# Mutating a minibinder against AriR

The target is biofilm development protein AriR from Erwiniaceae, possibly one domain of it: MQDVAASARQITDYFNNAGDLLKTEGEVIKQIVADLRRRKSAFSNKDIIICLLEKLETESDVVQLDIYRHALEMVVQQTPDDLSA

The starting binder has this sequence: SLEKLVSHTKNALKLLGKHKRTIVTYFRKLGEYGYADEFASLIAELKRVHKKLANASKLSKDELGLNIRKARKIMIRLNAIAQIVVDNN

Folding the sequences together gives this model.
Amino acid sequence: MQDVAASARQITDYFNNAGDLLKTEGEVIKQIVADLRRRKSAFSNKDIIICLLEKLETESDVVQLDIYRHALEMVVQQTPDDLSA
Amino acid sequence: SLEKLVSHTKNALKLLGKHKRTIVTYFRKLGEYGYADEFASLIAELKRVHKKLANASKLSKDELGLNIRKARKIMIRLNAIAQIVVDNN
């Protein structure tokens, strides 16, 4: 019968209902971009960085703080500076 | 919270242990030895990471962050592998 499909679905159902625990750094950045798009007609990576710094200032959950720190690193790495010139 | 992540990971490992053989056997029968080995290896590593997180008071701040990240990345990858099985059945 379909034992493998049932087994795999139990696994995916469990993880897909994990909420914010498994939210990726990319998903955090995408949410910030969506929020900025609603508030501003134009924004840059600098605006994303400001949002992440604000989240780091106000968040107390060590899991969320680690996510925000890594999201910040990703955005900083993507933001051109003297090296890109 | 850390408590929620530790509890979630423990429950994930119970569920993964229940289904590990079925998933690994499926991939091996398809000749997808890479996925089979990865699935088994990630479960083993998740167990080790969970033990560290369950004893978080013995970890430095850097070690704690590293293991939080590892646990989350492993579970995300295990979910993606299981989703492959769902998508093909």

However plausible they look, all structures and binding effects here are computed predictions, not measurements.

## R72L and Q83I

In binder helix 3, R72 hydrogen-bonds to the backbone of target L21 and K23 and rests against L22 and I67, while Q83 touches target T12. What is the predicted effect of R72L with Q83I on binding?

Result: Neutral. The nonpolar contacts survive at both positions, perhaps enough to cushion the loss of R72's hydrogen bonds and of one from binder N79 to target N16. The starting design remains the parent sequence, the best so far.

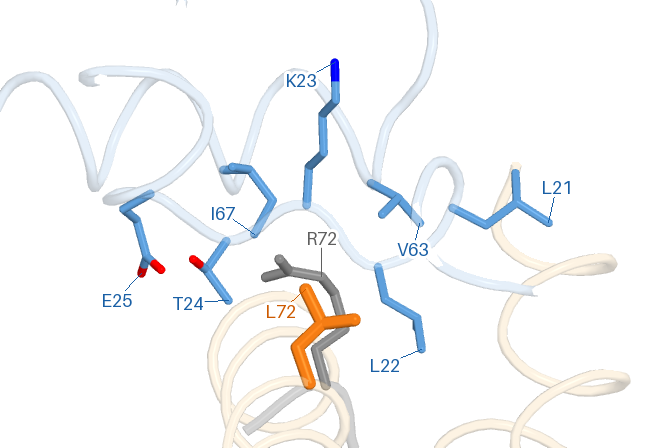
R72L near target L21, L22, K23 and I67, with the old side chain gray, the new one orange and target residues blue. Each close-up shows one of several predicted models, with close polar atoms joined by dashes; the text goes by what most predictions agree on, which may be fewer bonds.

## T22M

T22, in binder helix 1, touches target V4 and S7. Is the T22M mutant predicted to bind less or more avidly than the parent sequence?

Result: About equally avidly. Methionine reaches target Q2 and D3 and keeps V4 but leaves S7, apparently an even trade. T22 stays.

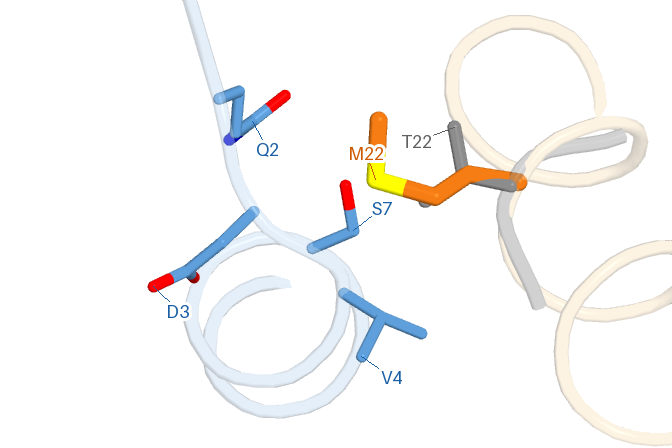
T22M beside target Q2, D3, V4 and S7.

## L78K

L78, in binder helix 3, only grazes target F15. For predicted binding, is L78K an upgrade or a downgrade?

Result: A downgrade, so L78 stays. The mutant has no reliable modelled pose, leaving its contacts unknown. Possibly a charge is unwelcome near F15, or leucine supports the binder's own fold.

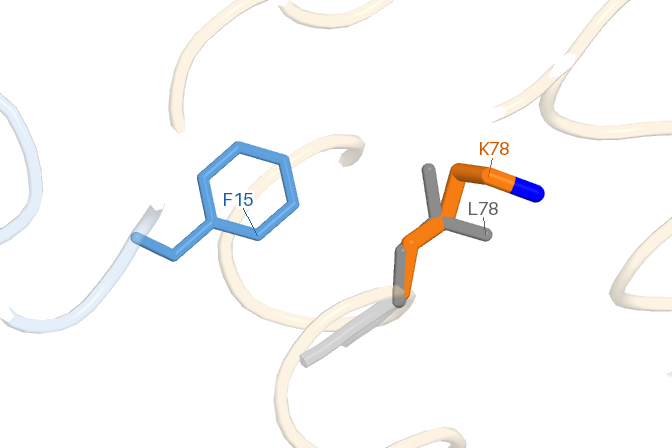
L78K near target F15.

## K4E

K4, early in binder helix 1, leans on target L21. Is K4E expected to be affinity-enhancing or affinity-reducing?

Result: Expected to be neither. Glutamate also leans on L21, suggesting that this contact uses the side chain's carbon stem, whichever charge it carries. The parent sequence is unchanged.

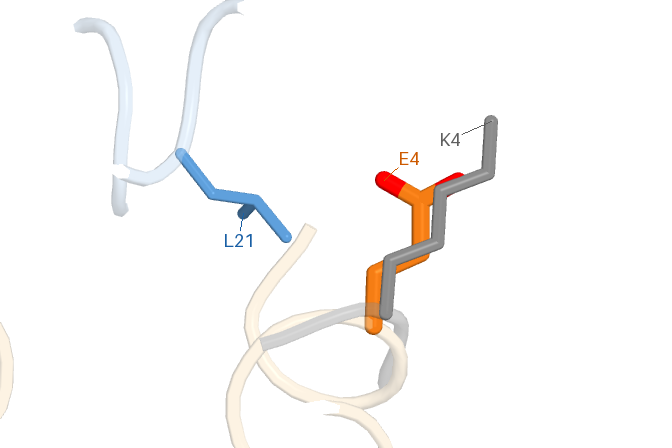
K4E beside target L21.

## L5F

L5, in binder helix 1, contacts target L21 and V63. If we make L5F, do we lose predicted affinity?

Result: No, it is roughly kept. The ring meets the same hydrophobic residues and finds no new partner, so its extra bulk seems to add little. L5 stays.

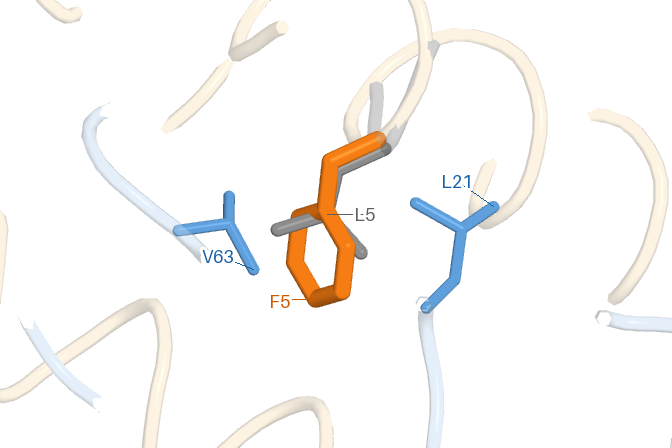
L5F with target L21 and V63.

## R69H

R69, in binder helix 3, lies against target H70 and hydrogen-bonds to it. How does R69H affect computed binding?

Result: Positively. Histidine touches and hydrogen-bonds to both target D66 and H70. Nearby, binder R72 gains a salt bridge to target D66, and binder K73 gains one to target E25. The shorter side chain may give its neighbors better access to these acids. This mutant becomes the parent sequence.

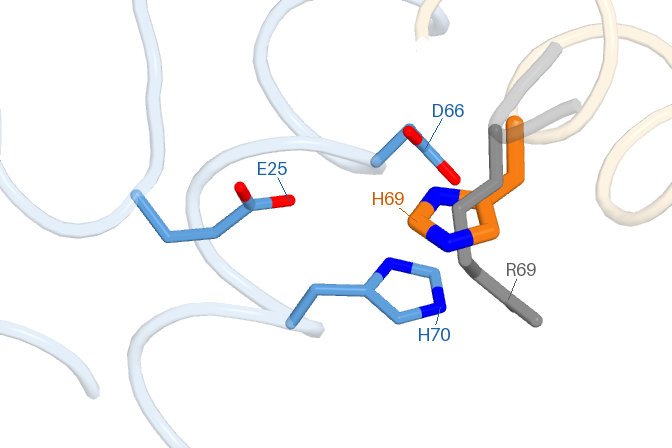
R69H with target E25, D66 and H70.

## L16M and A82G

Binder L16, in helix 1, touches target I11 and F15, and binder A82, in helix 3, also meets I11. With L16M and A82G, does the model bind less or more avidly?

Result: About as avidly as before. Methionine keeps both partners, while glycine only skims target A8 and T12. Binder I23 now reaches target I11 and binder L78 settles against target F15, perhaps offsetting small losses elsewhere. Neither mutation is retained.

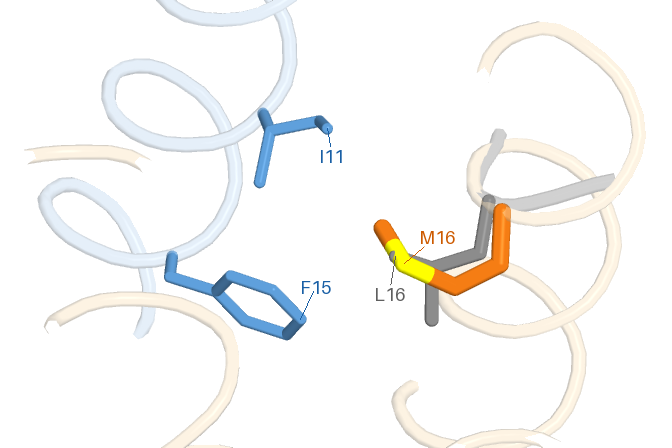
L16M against target I11 and F15.

## F39Q

F39, in binder helix 2, makes only glancing contact with target I11. Does F39Q upgrade or downgrade predicted binding?

Result: Neither; a sideways move. Glutamine has no lasting target contact, and there was probably little here to lose. F39 stays.

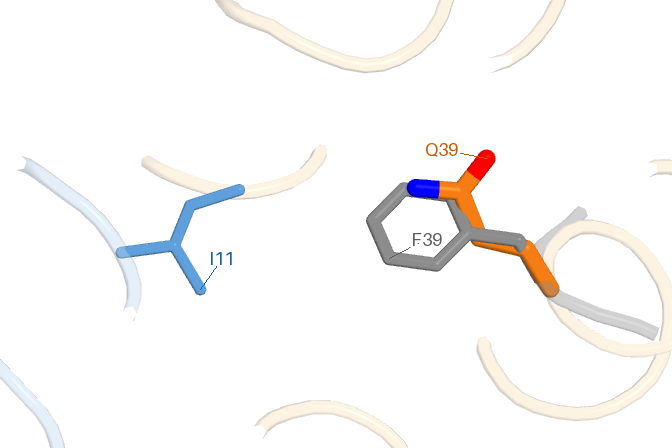
F39Q near target I11.

## L2M and R72V

Binder L2, in helix 1, brushes target D61, V62 and V63. Binder R72 now adds salt bridges with target E25 and D66 to its earlier contacts. Are L2M and R72V together expected to enhance or reduce affinity?

Result: Expected to reduce it greatly, and both are dropped. M2 remains peripheral. V72 still touches target L22 and I67 but cannot supply the salt bridges or the hydrogen bonds to the target backbone. Those losses are a plausible cause, although this mutant cannot separate the two mutations.

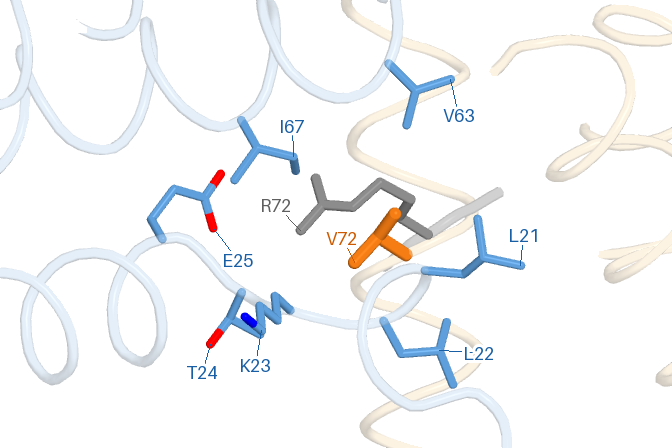
R72V near target L21, L22, K23, E25 and I67.

## Y26L and L78Y

Y26, in binder helix 1, rests on target V4, and binder L78 sits at the fringe of target F15. If we make Y26L and L78Y, does computed affinity fall?

Result: Yes, it falls. L26 keeps V4, and Y78 only grazes target I11 and F15. Elsewhere the contacts shuffle: binder H8 and A12 lose interactions with target Y14, though binder N11 gains one, and binder L16 leaves target F15. Helix 1 may sit less well, but either mutation could be responsible. The parent sequence stands.

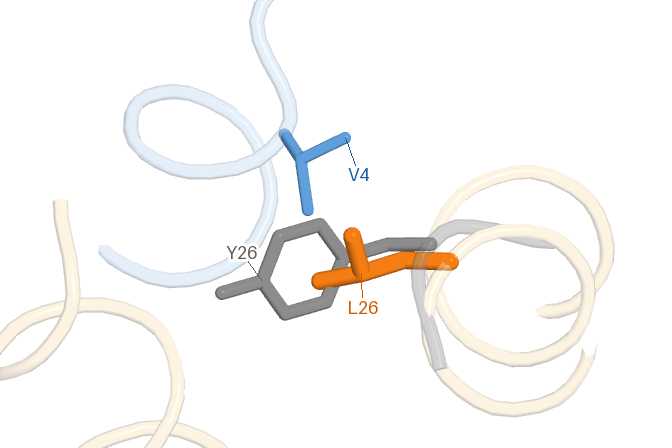
Y26L beside target V4.

## I68L and M75V

In binder helix 3, I68 touches target V62, V63 and D66, and M75 spans target F15 and L22. What do I68L and M75V do to predicted binding?

Result: Weaken it. L68 loses V62, V75 loses L22, and binder H8 slips from target Y14 and A18. All these side chains are hydrophobic, so shape and reach probably matter, though we cannot apportion the loss. Neither mutation is kept.

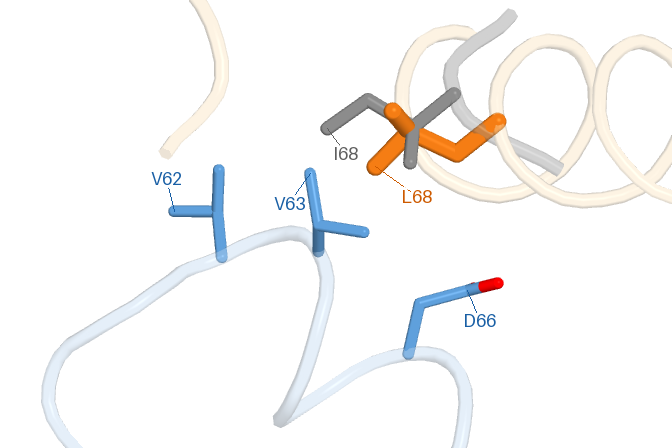
I68L with target V62, V63 and D66.

## H8F

H8, in binder helix 1, nestles among target Y14, A18 and L21, with both side-chain and backbone hydrogen bonds to Y14. Is the H8F mutant predicted to bind less or more avidly than the parent sequence?

Result: More avidly. Phenylalanine gives up the side-chain hydrogen bond but keeps the other interactions and extends to target F15 and L22. Filling this hydrophobic patch with a larger, nonpolar ring appears to outweigh the lost bond. H8F joins the parent sequence.

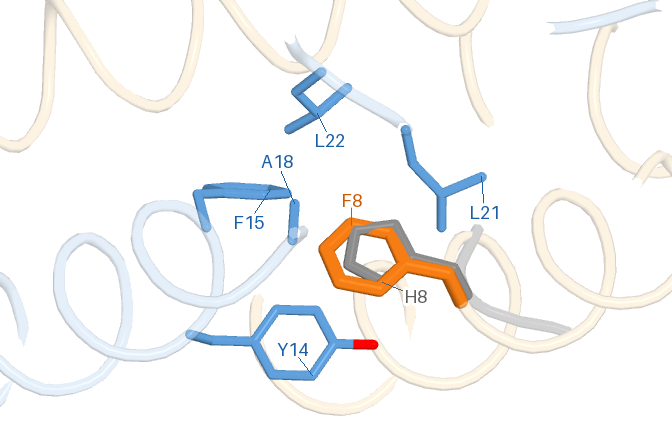
H8F among target Y14, F15, A18, L21 and L22.

## K4E and K73H

Binder K4 now only brushes target L21, while K73, in binder helix 3, forms a salt bridge with target E25. For modelled binding, is K4E with K73H an upgrade or a downgrade?

Result: An upgrade, and both enter the parent sequence. E4 sits more firmly against L21, and H73 replaces the salt bridge with a hydrogen bond to E25. These contacts do not clearly explain the gain. K4E alone was neutral in an earlier background, but K73H has not been isolated, so the credit belongs to the pair.

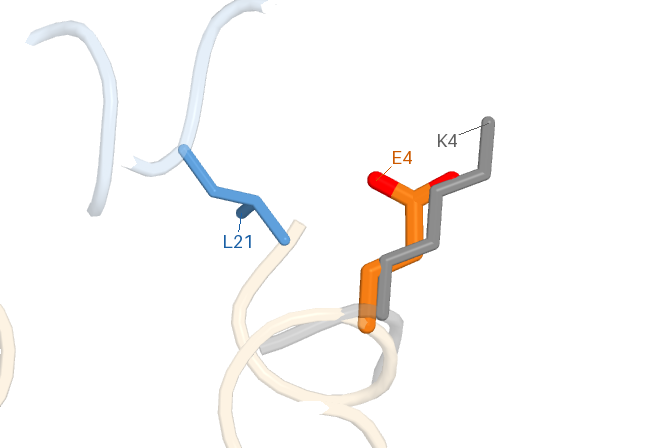
K4E next to target L21.

## H69R and N79Q

In binder helix 3, H69 hydrogen-bonds to target D66 and touches H70, while N79 touches target F15 and hydrogen-bonds to N16. Should we expect H69R with N79Q to be affinity-enhancing or affinity-reducing?

Result: Expected to be strongly reducing, so both are discarded. Q79 keeps the same partners. R69 forms a salt bridge with target D66, but binder R72 loses its own, and binder H73 lets go of target E25. Competition between the arginines would fit the earlier benefit of R69H, although N79Q may also contribute.

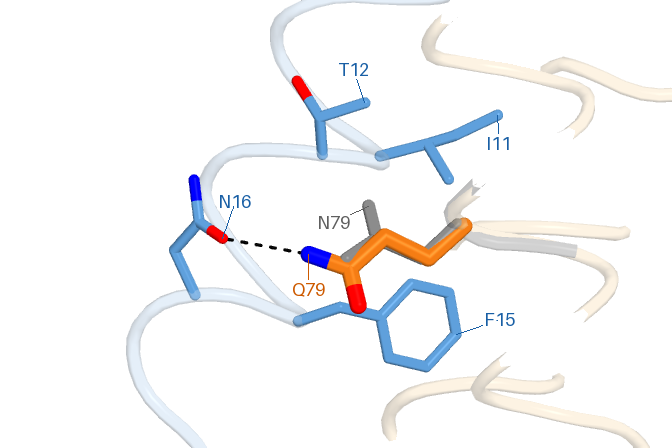
N79Q with target I11, T12, F15 and N16.

## A12I

A12, in binder helix 1, lies against target Y14 and F15. Does A12I cost us predicted affinity?

Result: Yes, it falls. Isoleucine touches the same rings, but binder F8 loses its backbone hydrogen bond to target Y14, and binder L16 and T22 lose target F15 and S7, respectively. The branched side chain probably crowds a close fit and shifts the helix. A12 stays.

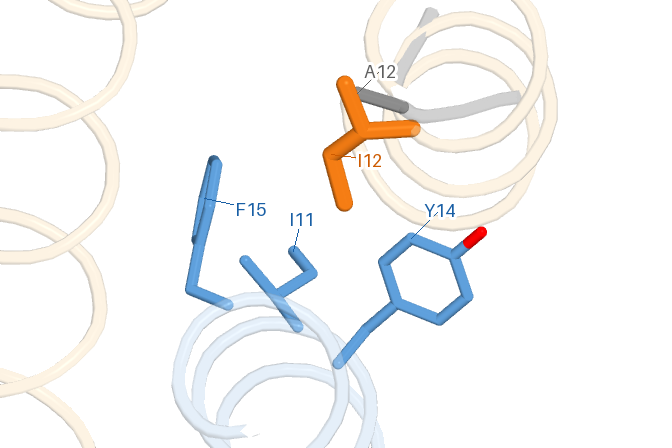
A12I near target I11, Y14 and F15.

## R72M

Binder R72 still touches target L22 and I67, bonds to the backbone of L21 and K23, and pairs with E25 and D66. What is the effect of R72M alone on predicted binding?

Result: Strongly negative, and R72 stays. Methionine keeps L22 and I67 and adds target T24, but forms none of the polar bonds. This isolates position 72 and fits the drop seen with R72V. The mutant containing R72L may have escaped a penalty because arginine had no salt bridges to lose in the starting design.

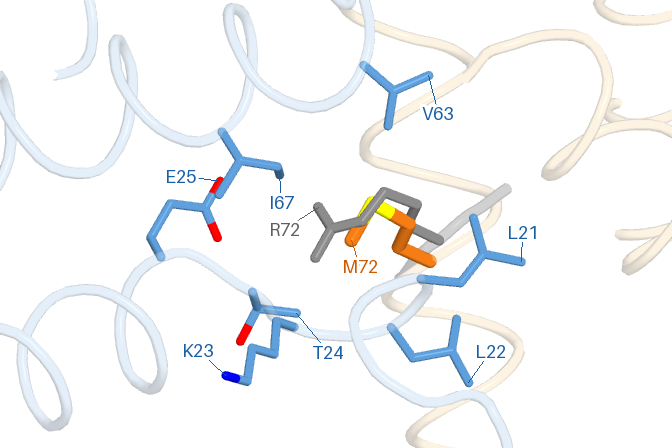
R72M near target L21, L22, K23, T24, E25 and I67.

## The final design and what AriR favors

The best design carries K4E, H8F, R69H and K73H. It has a confidently modelled interface and is predicted to bind far better than the starting binder.

Its sequence is: SLEELVSFTKNALKLLGKHKRTIVTYFRKLGEYGYADEFASLIAELKRVHKKLANASKLSKDELGLNIHKARHIMIRLNAIAQIVVDNN

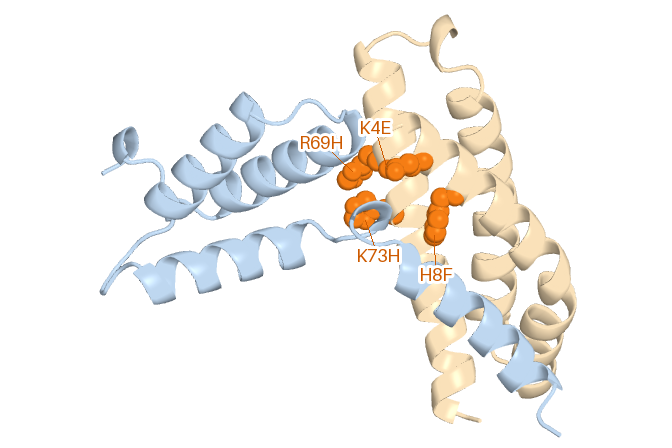
The whole final complex, with the target pale blue, the binder pale orange and side chains that differ from the start as orange spheres.

Binder helices 1 and 3 carry the interface. Around target Y14, F15, A18, L21 and L22, the predictions favor well-fitted hydrophobic side chains on the binder: phenylalanine at 8 and a small alanine at 12. Binder L15 and L16 cover target I11, and hydrogen bonds from binder H19 to target S7 and Q10 and from binder N79 to target N16 flank this core, although L15 and H19 were never varied.

Near target E25 and D66, the predictions favor arginine at binder position 72, where it combines nonpolar contact, bonds to the target backbone and salt bridges. Histidine at 69 seems to support that arrangement, and histidine at 73 is favored together with E4. Binder positions 5, 22 and 39 tolerate the replacements tried.

The predictions argue against a nonpolar residue at 72 once its salt bridges are in place, a second arginine at 69, extra bulk at 12 and lysine at 78. They also favor keeping I68, M75 and Y26, though these were changed only in double mutants.